The binder, a 125-residue nanobody, covered a surface of a bacterial FHA protein formed mainly by strands near the two ends of the target chain and a short adjoining loop. All structures and binding effects described here were computed, not measured.

Target sequence: MVLSKVVTTIGKPGVAVASITKRHQGHVLAHVEGPDRPLLNGTPMGESPVPLKHGDRITLAGTEMQFEQG

Starting nanobody: QVQLVESGGGVVQTGDSLMLSCTVSGHSFSGHAVGWFRQTPRKQREFVAAILPSDDVAIYGNSVKGRFTVSRDNAKNMVYLRMNSLKPEDTAVYFCAVSRLKDTIGLGESDYQYWGQGTQVTVSS

This is the structural model for those sequences.
Amino acid sequence: MVLSKVVTTIGKPGVAVASITKRHQGHVLAHVEGPDRPLLNGTPMGESPVPLKHGDRITLAGTEMQFEQG
Amino acid sequence: QVQLVESGGGVVQTGDSLMLSCTVSGHSFSGHAVGWFRQTPRKQREFVAAILPSDDVAIYGNSVKGRFTVSRDNAKNMVYLRMNSLKPEDTAVYFCAVSRLKDTIGLGESDYQYWGQGTQVTVSS
């Protein structure tokens, strides 16, 4: 069932934005807006969405943050 | 009129735990993230944590990772920040805020539309 897909935007709208999409198998991070790609655990993302897991570190718009899933 | 009220601040010792509460009233915040920021006198408000309205997913600033936990009770329109292993560097006024856009966790102060008055947390060494 695909009705549980949920998309959340993180960042500074108009400046630098990524999306976190909830899928049946977990969460996926994608770049949406901004000149620089987000860093995932210190590594710049490629063009394709990537899986997120509990404890992953995201750097976006100069802010480092941690993804937590309860 | 939307009102946010923080509570639970105080003076504690290094290593202590403290739980802050944020009550949101006067508006449905369904679909909006609630975030926590903190501020010292010489700095802009720093992003601390935020929680998604429809999921148990939370985002934490790097300076508090592993020590702080944000949670949400939608039935009571309350958001909590549990702060463990407090350090003197955590001394600040803590604010809760409601995001301007639905389904969005803003990282900057300008991404939030409604703010509380703040609650002081002081951590002694």

Residues were numbered sequentially along each chain, without an antibody scheme. Initially, CDR2 and the neighboring framework lay along target E64 to E68, while CDR3 followed target T8 to P13, both forming backbone hydrogen bonds. Every mutation was in the binder, and each mutant was made from and compared with the baseline, the best design up to that point.

The first mutant carried A58->S in CDR2, where alanine made a backbone hydrogen bond with target E68. It was predicted to perform like the baseline and was not retained. Serine kept the same bond, which probably tolerated this small change because it involved only main-chain atoms.

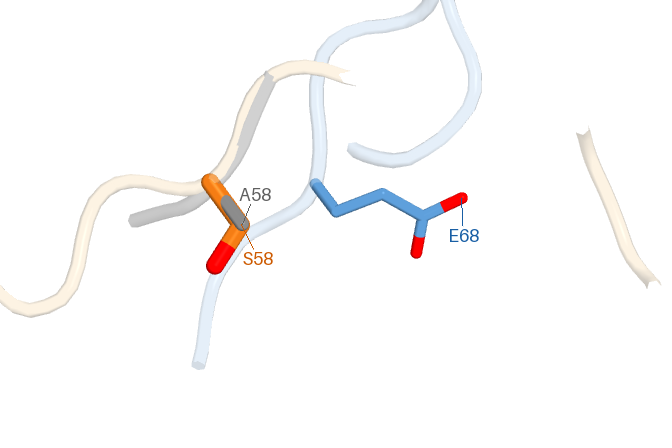
A58->S beside target E68, with the old side chain in gray, the new one in orange and target residues in blue. Each close-up shows one of several predicted models, with close polar atoms joined by dashes; the description keeps to bonds found in a majority of the models.

D111->K reversed the charge of a CDR3 residue that only grazed target G11, K12 and P13. Predicted binding strength was far lower than for the baseline. Lysine rested against P13, but binder L101 lost its packing there, as did binder T104 on target T9. A positive charge near target K12 may have unsettled the loop.

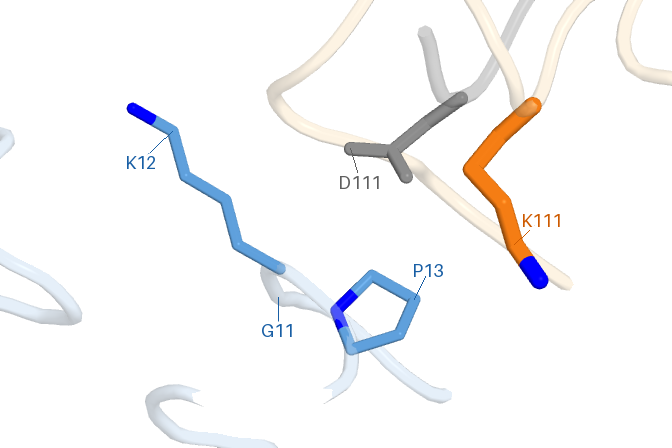
D111->K with target G11, K12 and P13.

D55->G and D103->G were introduced together. D55, in CDR2, had no persistent target contact, and D103, in CDR3, shared a backbone hydrogen bond with target T9. Modelled binding suffered. G103 preserved that bond, while binder T104 exchanged packing on T9 for a hydrogen bond. Glycine may have loosened either loop, but the two effects could not be separated.

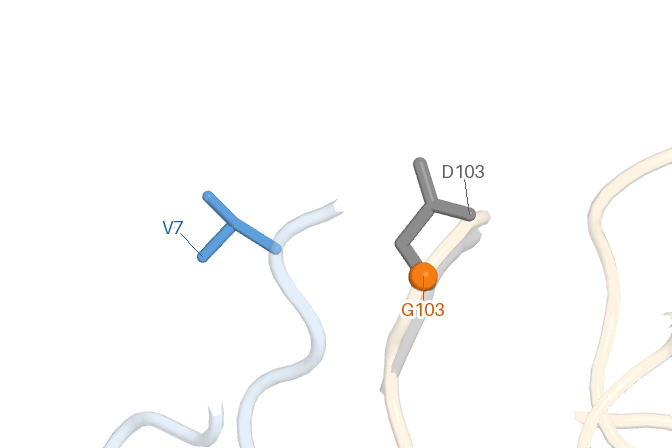
D103->G with target V7.

The next mutant combined A58->I with I105->R. A58 bonded to the backbone of target E68, while I105, in CDR3, leaned on target T8 and formed backbone hydrogen bonds with T9 and G11. Were this pair adopted, the target was expected to be held far more weakly. No reliable bound arrangement emerged, and this mutant alone could not show which mutation was responsible.

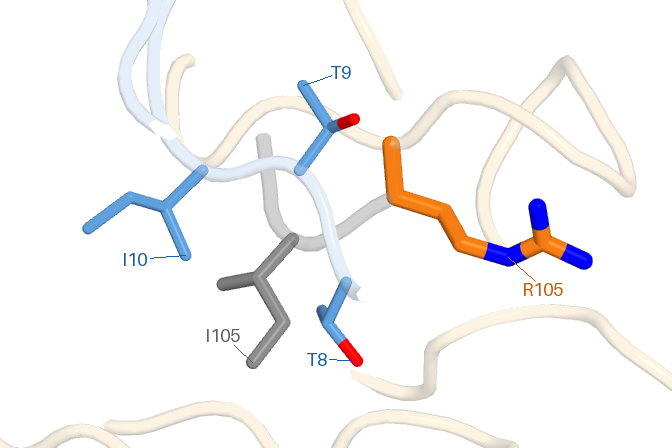
I105->R, overlaid on the baseline pose, with target T8, T9 and I10.

G108->V added a branched side chain where CDR3 brushed target K12. The swap produced a weaker predicted binder. Valine itself gained little. Binder D56 reached target G70, but L107 lost its backbone bond to target G11, L101 left target P13, and T104 again traded packing for a hydrogen bond. The loop's shape plausibly relied on glycine here.

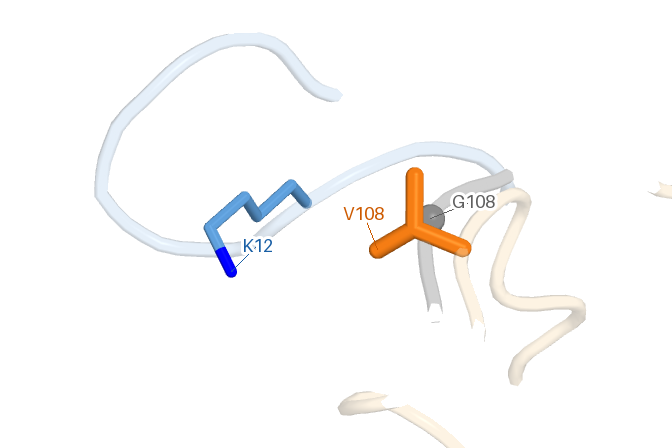
G108->V with target K12.

L107->H replaced a CDR3 leucine that nestled against target G11, K12, T63 and M65 and bonded to the G11 backbone. Computed engagement of the target waned sharply. Histidine still touched G11, T63 and M65, but lost the K12 contact and the backbone bond. A flat, polar ring probably fitted beside the methionine less well than an aliphatic side chain.

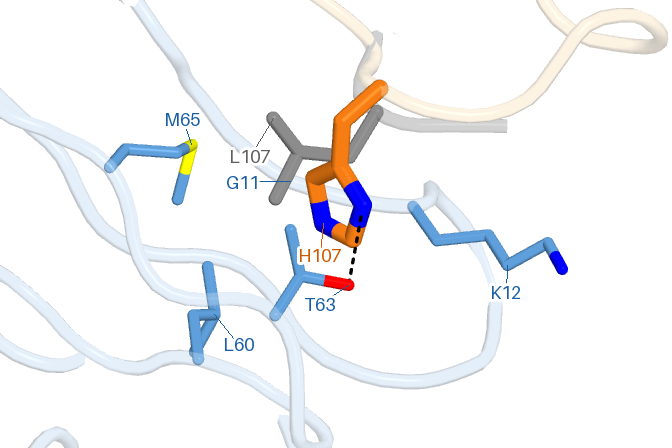
L107->H with target G11, K12, L60, T63 and M65.

I105->R was then assessed alone, replacing the isoleucine that lay on target T8 and paired with the T9 and G11 backbone. The mutant was predicted to underperform the baseline by a wide margin, and it could not be placed confidently on the target. This mutation was therefore enough to account for the earlier double mutant's result. A long, charged side chain seemed ill suited to such close strand pairing.

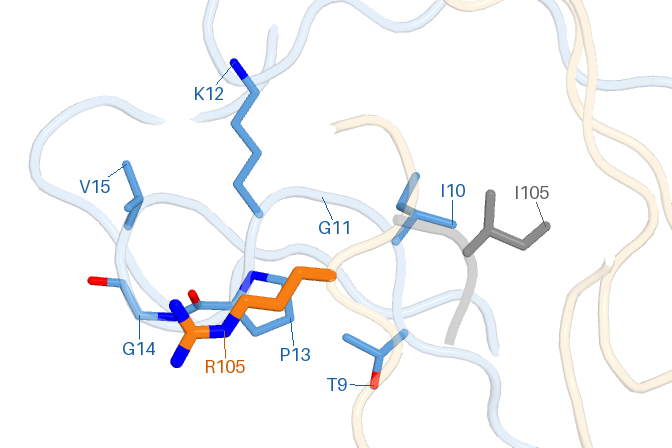
I105->R, overlaid on the baseline pose, with target residues T9 through V15.

L101->G removed the CDR3 side chain that covered target P13. Predicted binding strength fell far below the baseline, with no dependable model of the complex. Beyond contacting the proline, leucine may have braced CDR3 in a way that glycine could not.

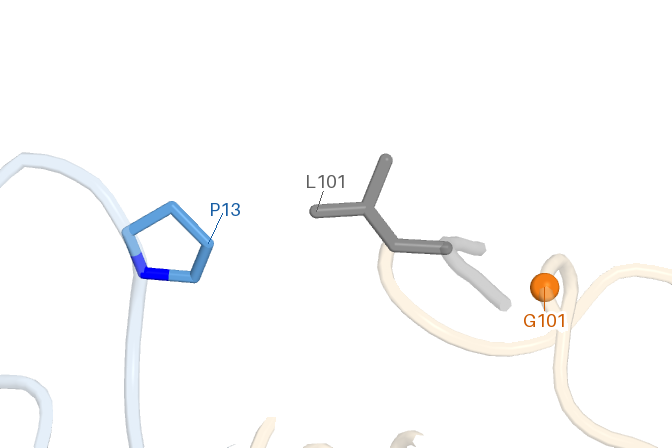
L101->G with target P13.

G106->H altered a CDR3 glycine in slight contact with target G11. Binding was predicted to suffer severely, and the bound position became uncertain. The glycine lay between I105 and L107, both bonded to the target backbone, so there may have been little room for a ring.

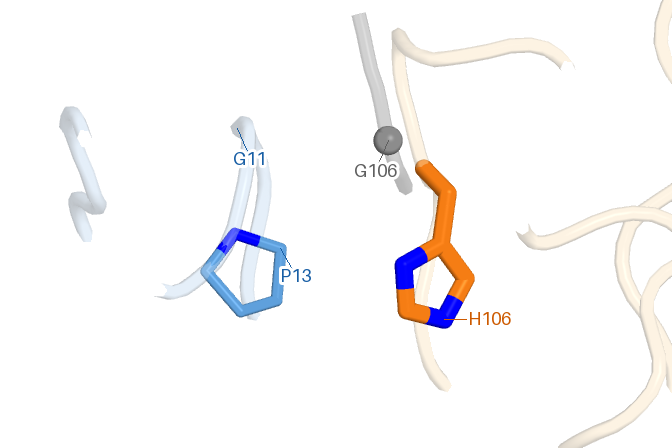
G106->H with target G11 and P13.

I59->A was paired with L107->N. I59, in CDR2, packed against target M65 and F67, while L107 contacted target G11, K12, T63 and M65. With both adopted, the expected hold on the target was much weaker, and no convincing complex was obtained. Both mutations withdrew nonpolar surface from around M65, a likely cause, although their shares were unresolved.

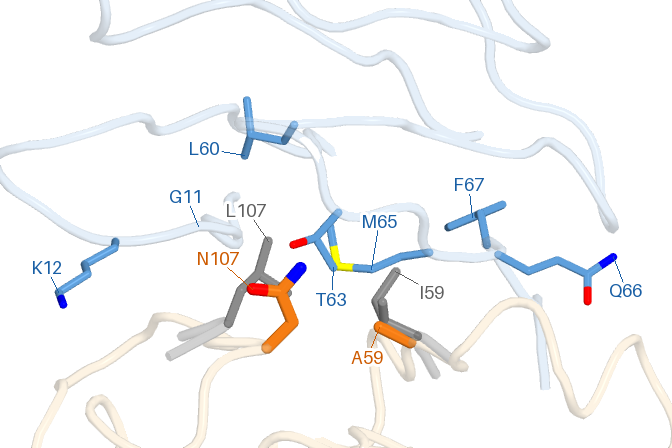
I59->A and L107->N with target G11, K12, L60, T63, M65, Q66 and F67.

D55->N exchanged a carboxylate for an amide at a CDR2 position lacking any stable target contact. This swap gave a far stronger predicted binder, which became the baseline. Asparagine touched target V6 and hydrogen-bonded to T8. Binder D56 engaged target H27 and binder I51 reached target G70, although binder L52 left T8. A neutral side chain able to donate a hydrogen bond probably let CDR2 settle closer, an interaction the earlier glycine could not have offered.

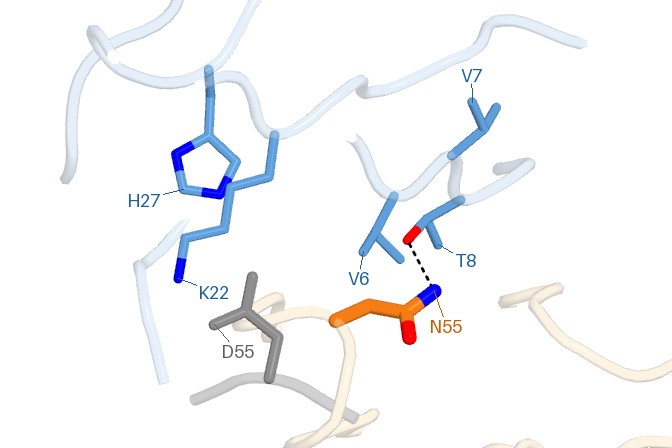
D55->N with target V6, V7, T8, K22 and H27.

D56->S was made next door in CDR2. In the new baseline, this aspartate formed a salt bridge with target K22, hydrogen-bonded to H27 and G70, and touched Q69. Modelled engagement waned greatly. Serine only skimmed Q69 and G70, and although binder L52 returned to target T8, the contacts of binder I51, N55 and V57 with target G70, V6 and I20, respectively, disappeared. The negative charge appeared to anchor this part of the loop.

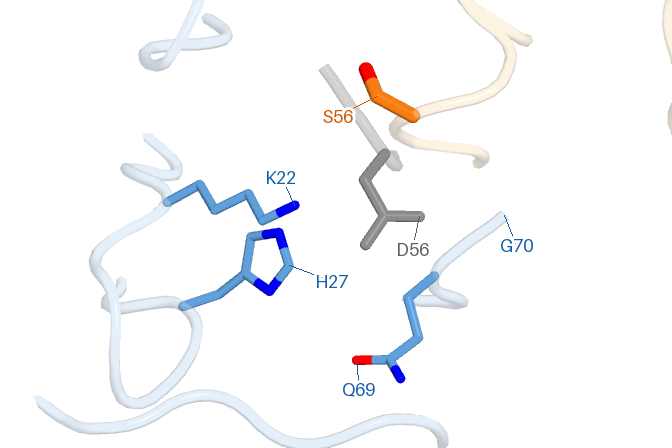
D56->S with target K22, H27, Q69 and G70.

A58->Y and I105->F placed aromatic rings at two backbone-pairing positions, A58 opposite target E68 and I105 opposite target T9 and G11. On assessment, the mutant was predicted to fall well short of the baseline, and its placement was unreliable. Either ring could have crowded the paired strands, but neither was tested alone.

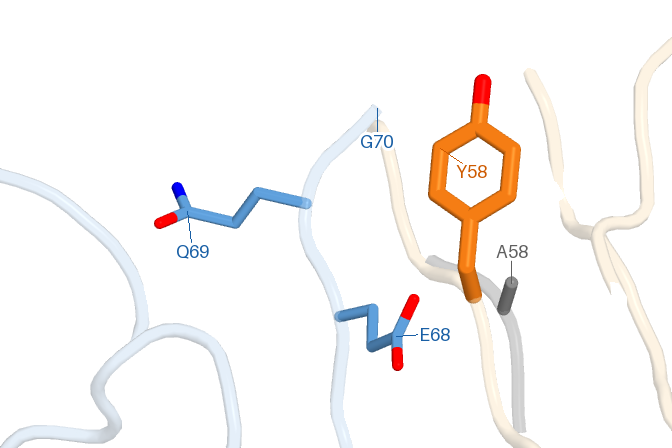
A58->Y with target E68, Q69 and G70.

V57->F in CDR2 was combined with T104->H in CDR3. V57 had contacted target I20 and F67, and T104 had rested on target T9. Predicted binding strength was higher than for the baseline, and both mutations were carried forward alongside N55. Phenylalanine kept the valine's partners and extended to target T8, H27 and Q69. Histidine lay across target T9, I10, G11 and P13, hydrogen-bonding to T9 and the G11 backbone. Binder L52 regained T8, while binder I51 and N55 lost their packing on target G70 and V6. Both rings plausibly filled unused space, though this mutant could not apportion the gain.

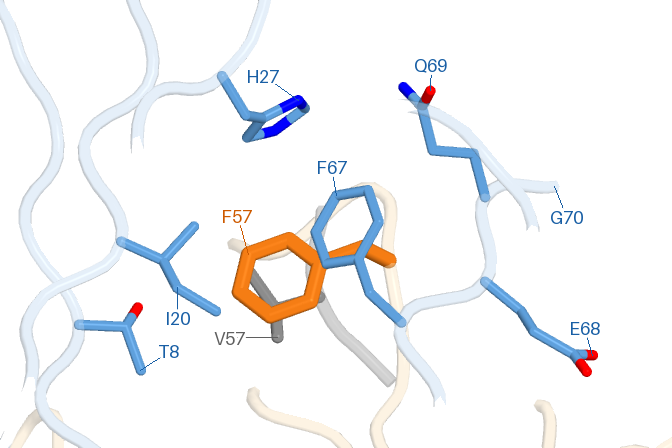
V57->F with target T8, I20, H27, F67, E68, Q69 and G70.

D103->Q changed a CDR3 residue that bonded to target T9 through its main chain. Computed binding was essentially unaffected, and the baseline stood. Glutamine kept those bonds and added one to the backbone of target V7. The extra bond brought no evident benefit, suggesting that the main chain did most of the work here.

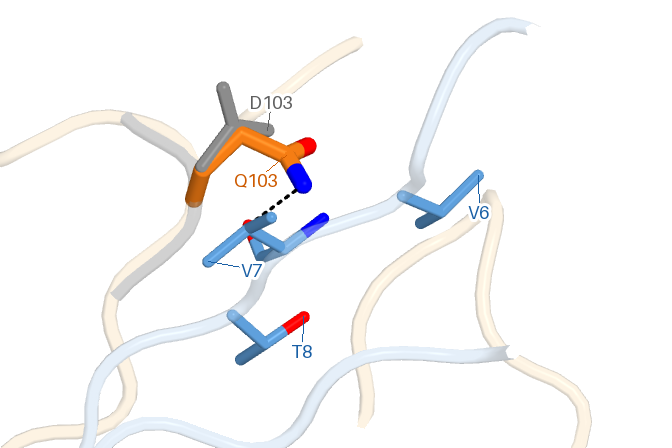
D103->Q with target V6, V7 and T8.

F57->V restored the original valine while keeping H104, removing the ring that touched target T8, I20, H27, F67 and Q69. With this reversion, the target was expected to be held more weakly, so it was not kept. Valine reached only I20 and F67. Binder D56 lost its hydrogen bond to target H27, and new contacts from binder N55 to target V6 and H27 evidently did not compensate. This isolated a contribution from F57, probably through fuller packing, while that of H104 remained unknown.

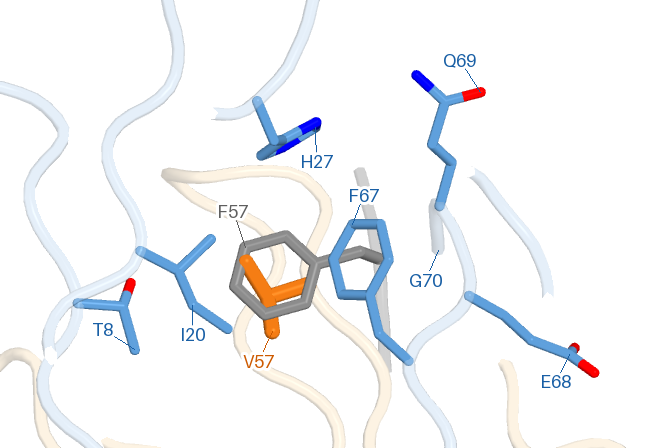
F57->V with target T8, I20, H27, F67, E68, Q69 and G70.

I59->V shortened the CDR2 side chain lying on target M65 and F67 by one carbon. The swap left a weaker predicted binder and was not retained. Valine held on to M65 but no longer reached F67, suggesting that isoleucine's length was needed to span both.

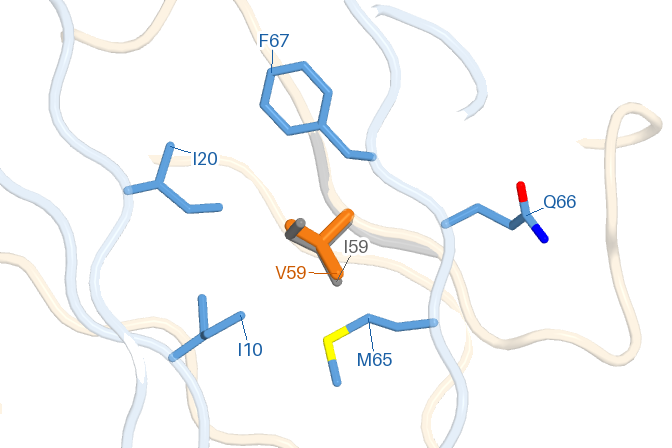
I59->V with target I10, I20, M65, Q66 and F67.

The best design overall therefore carried D55->N, V57->F and T104->H. It was predicted to bind far better than the starting nanobody, with a confidently modelled interface.

Final nanobody: QVQLVESGGGVVQTGDSLMLSCTVSGHSFSGHAVGWFRQTPRKQREFVAAILPSNDFAIYGNSVKGRFTVSRDNAKNMVYLRMNSLKPEDTAVYFCAVSRLKDHIGLGESDYQYWGQGTQVTVSS

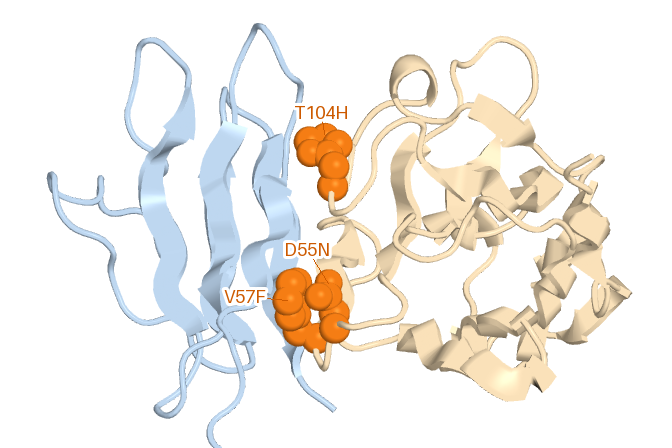
The final complex, with the target in pale blue, the binder in pale orange and side chains differing from the start as orange spheres.

Taken together, the predictions favored a binder that paired its backbone with both target segments, through A58 and Y60 at target E68 and Q66, and through D103 and I105 at target T9 and G11. Nonpolar packing complemented this pairing, with an aromatic ring at binder position 57 over target I20 and F67, isoleucine at 59 across M65 and F67, and leucine at 107 against T63 and M65. The preferred polar partners were a neutral amide at binder position 55 for target T8 and aspartates at 56 and 111, which formed salt bridges with target K22 and K12 in the final model. Histidine at 104 fitted along target T9 to P13, although its separate value was not established.

Serine at binder position 58 and glutamine at 103 were tolerated. The predictions disfavored positive charge at 105 or 111, larger residues in place of G106 or G108, histidine at 107, and trimming of L101, D56, F57 or I59. Bulky residues at 58 were tested only in combination and remained of doubtful value.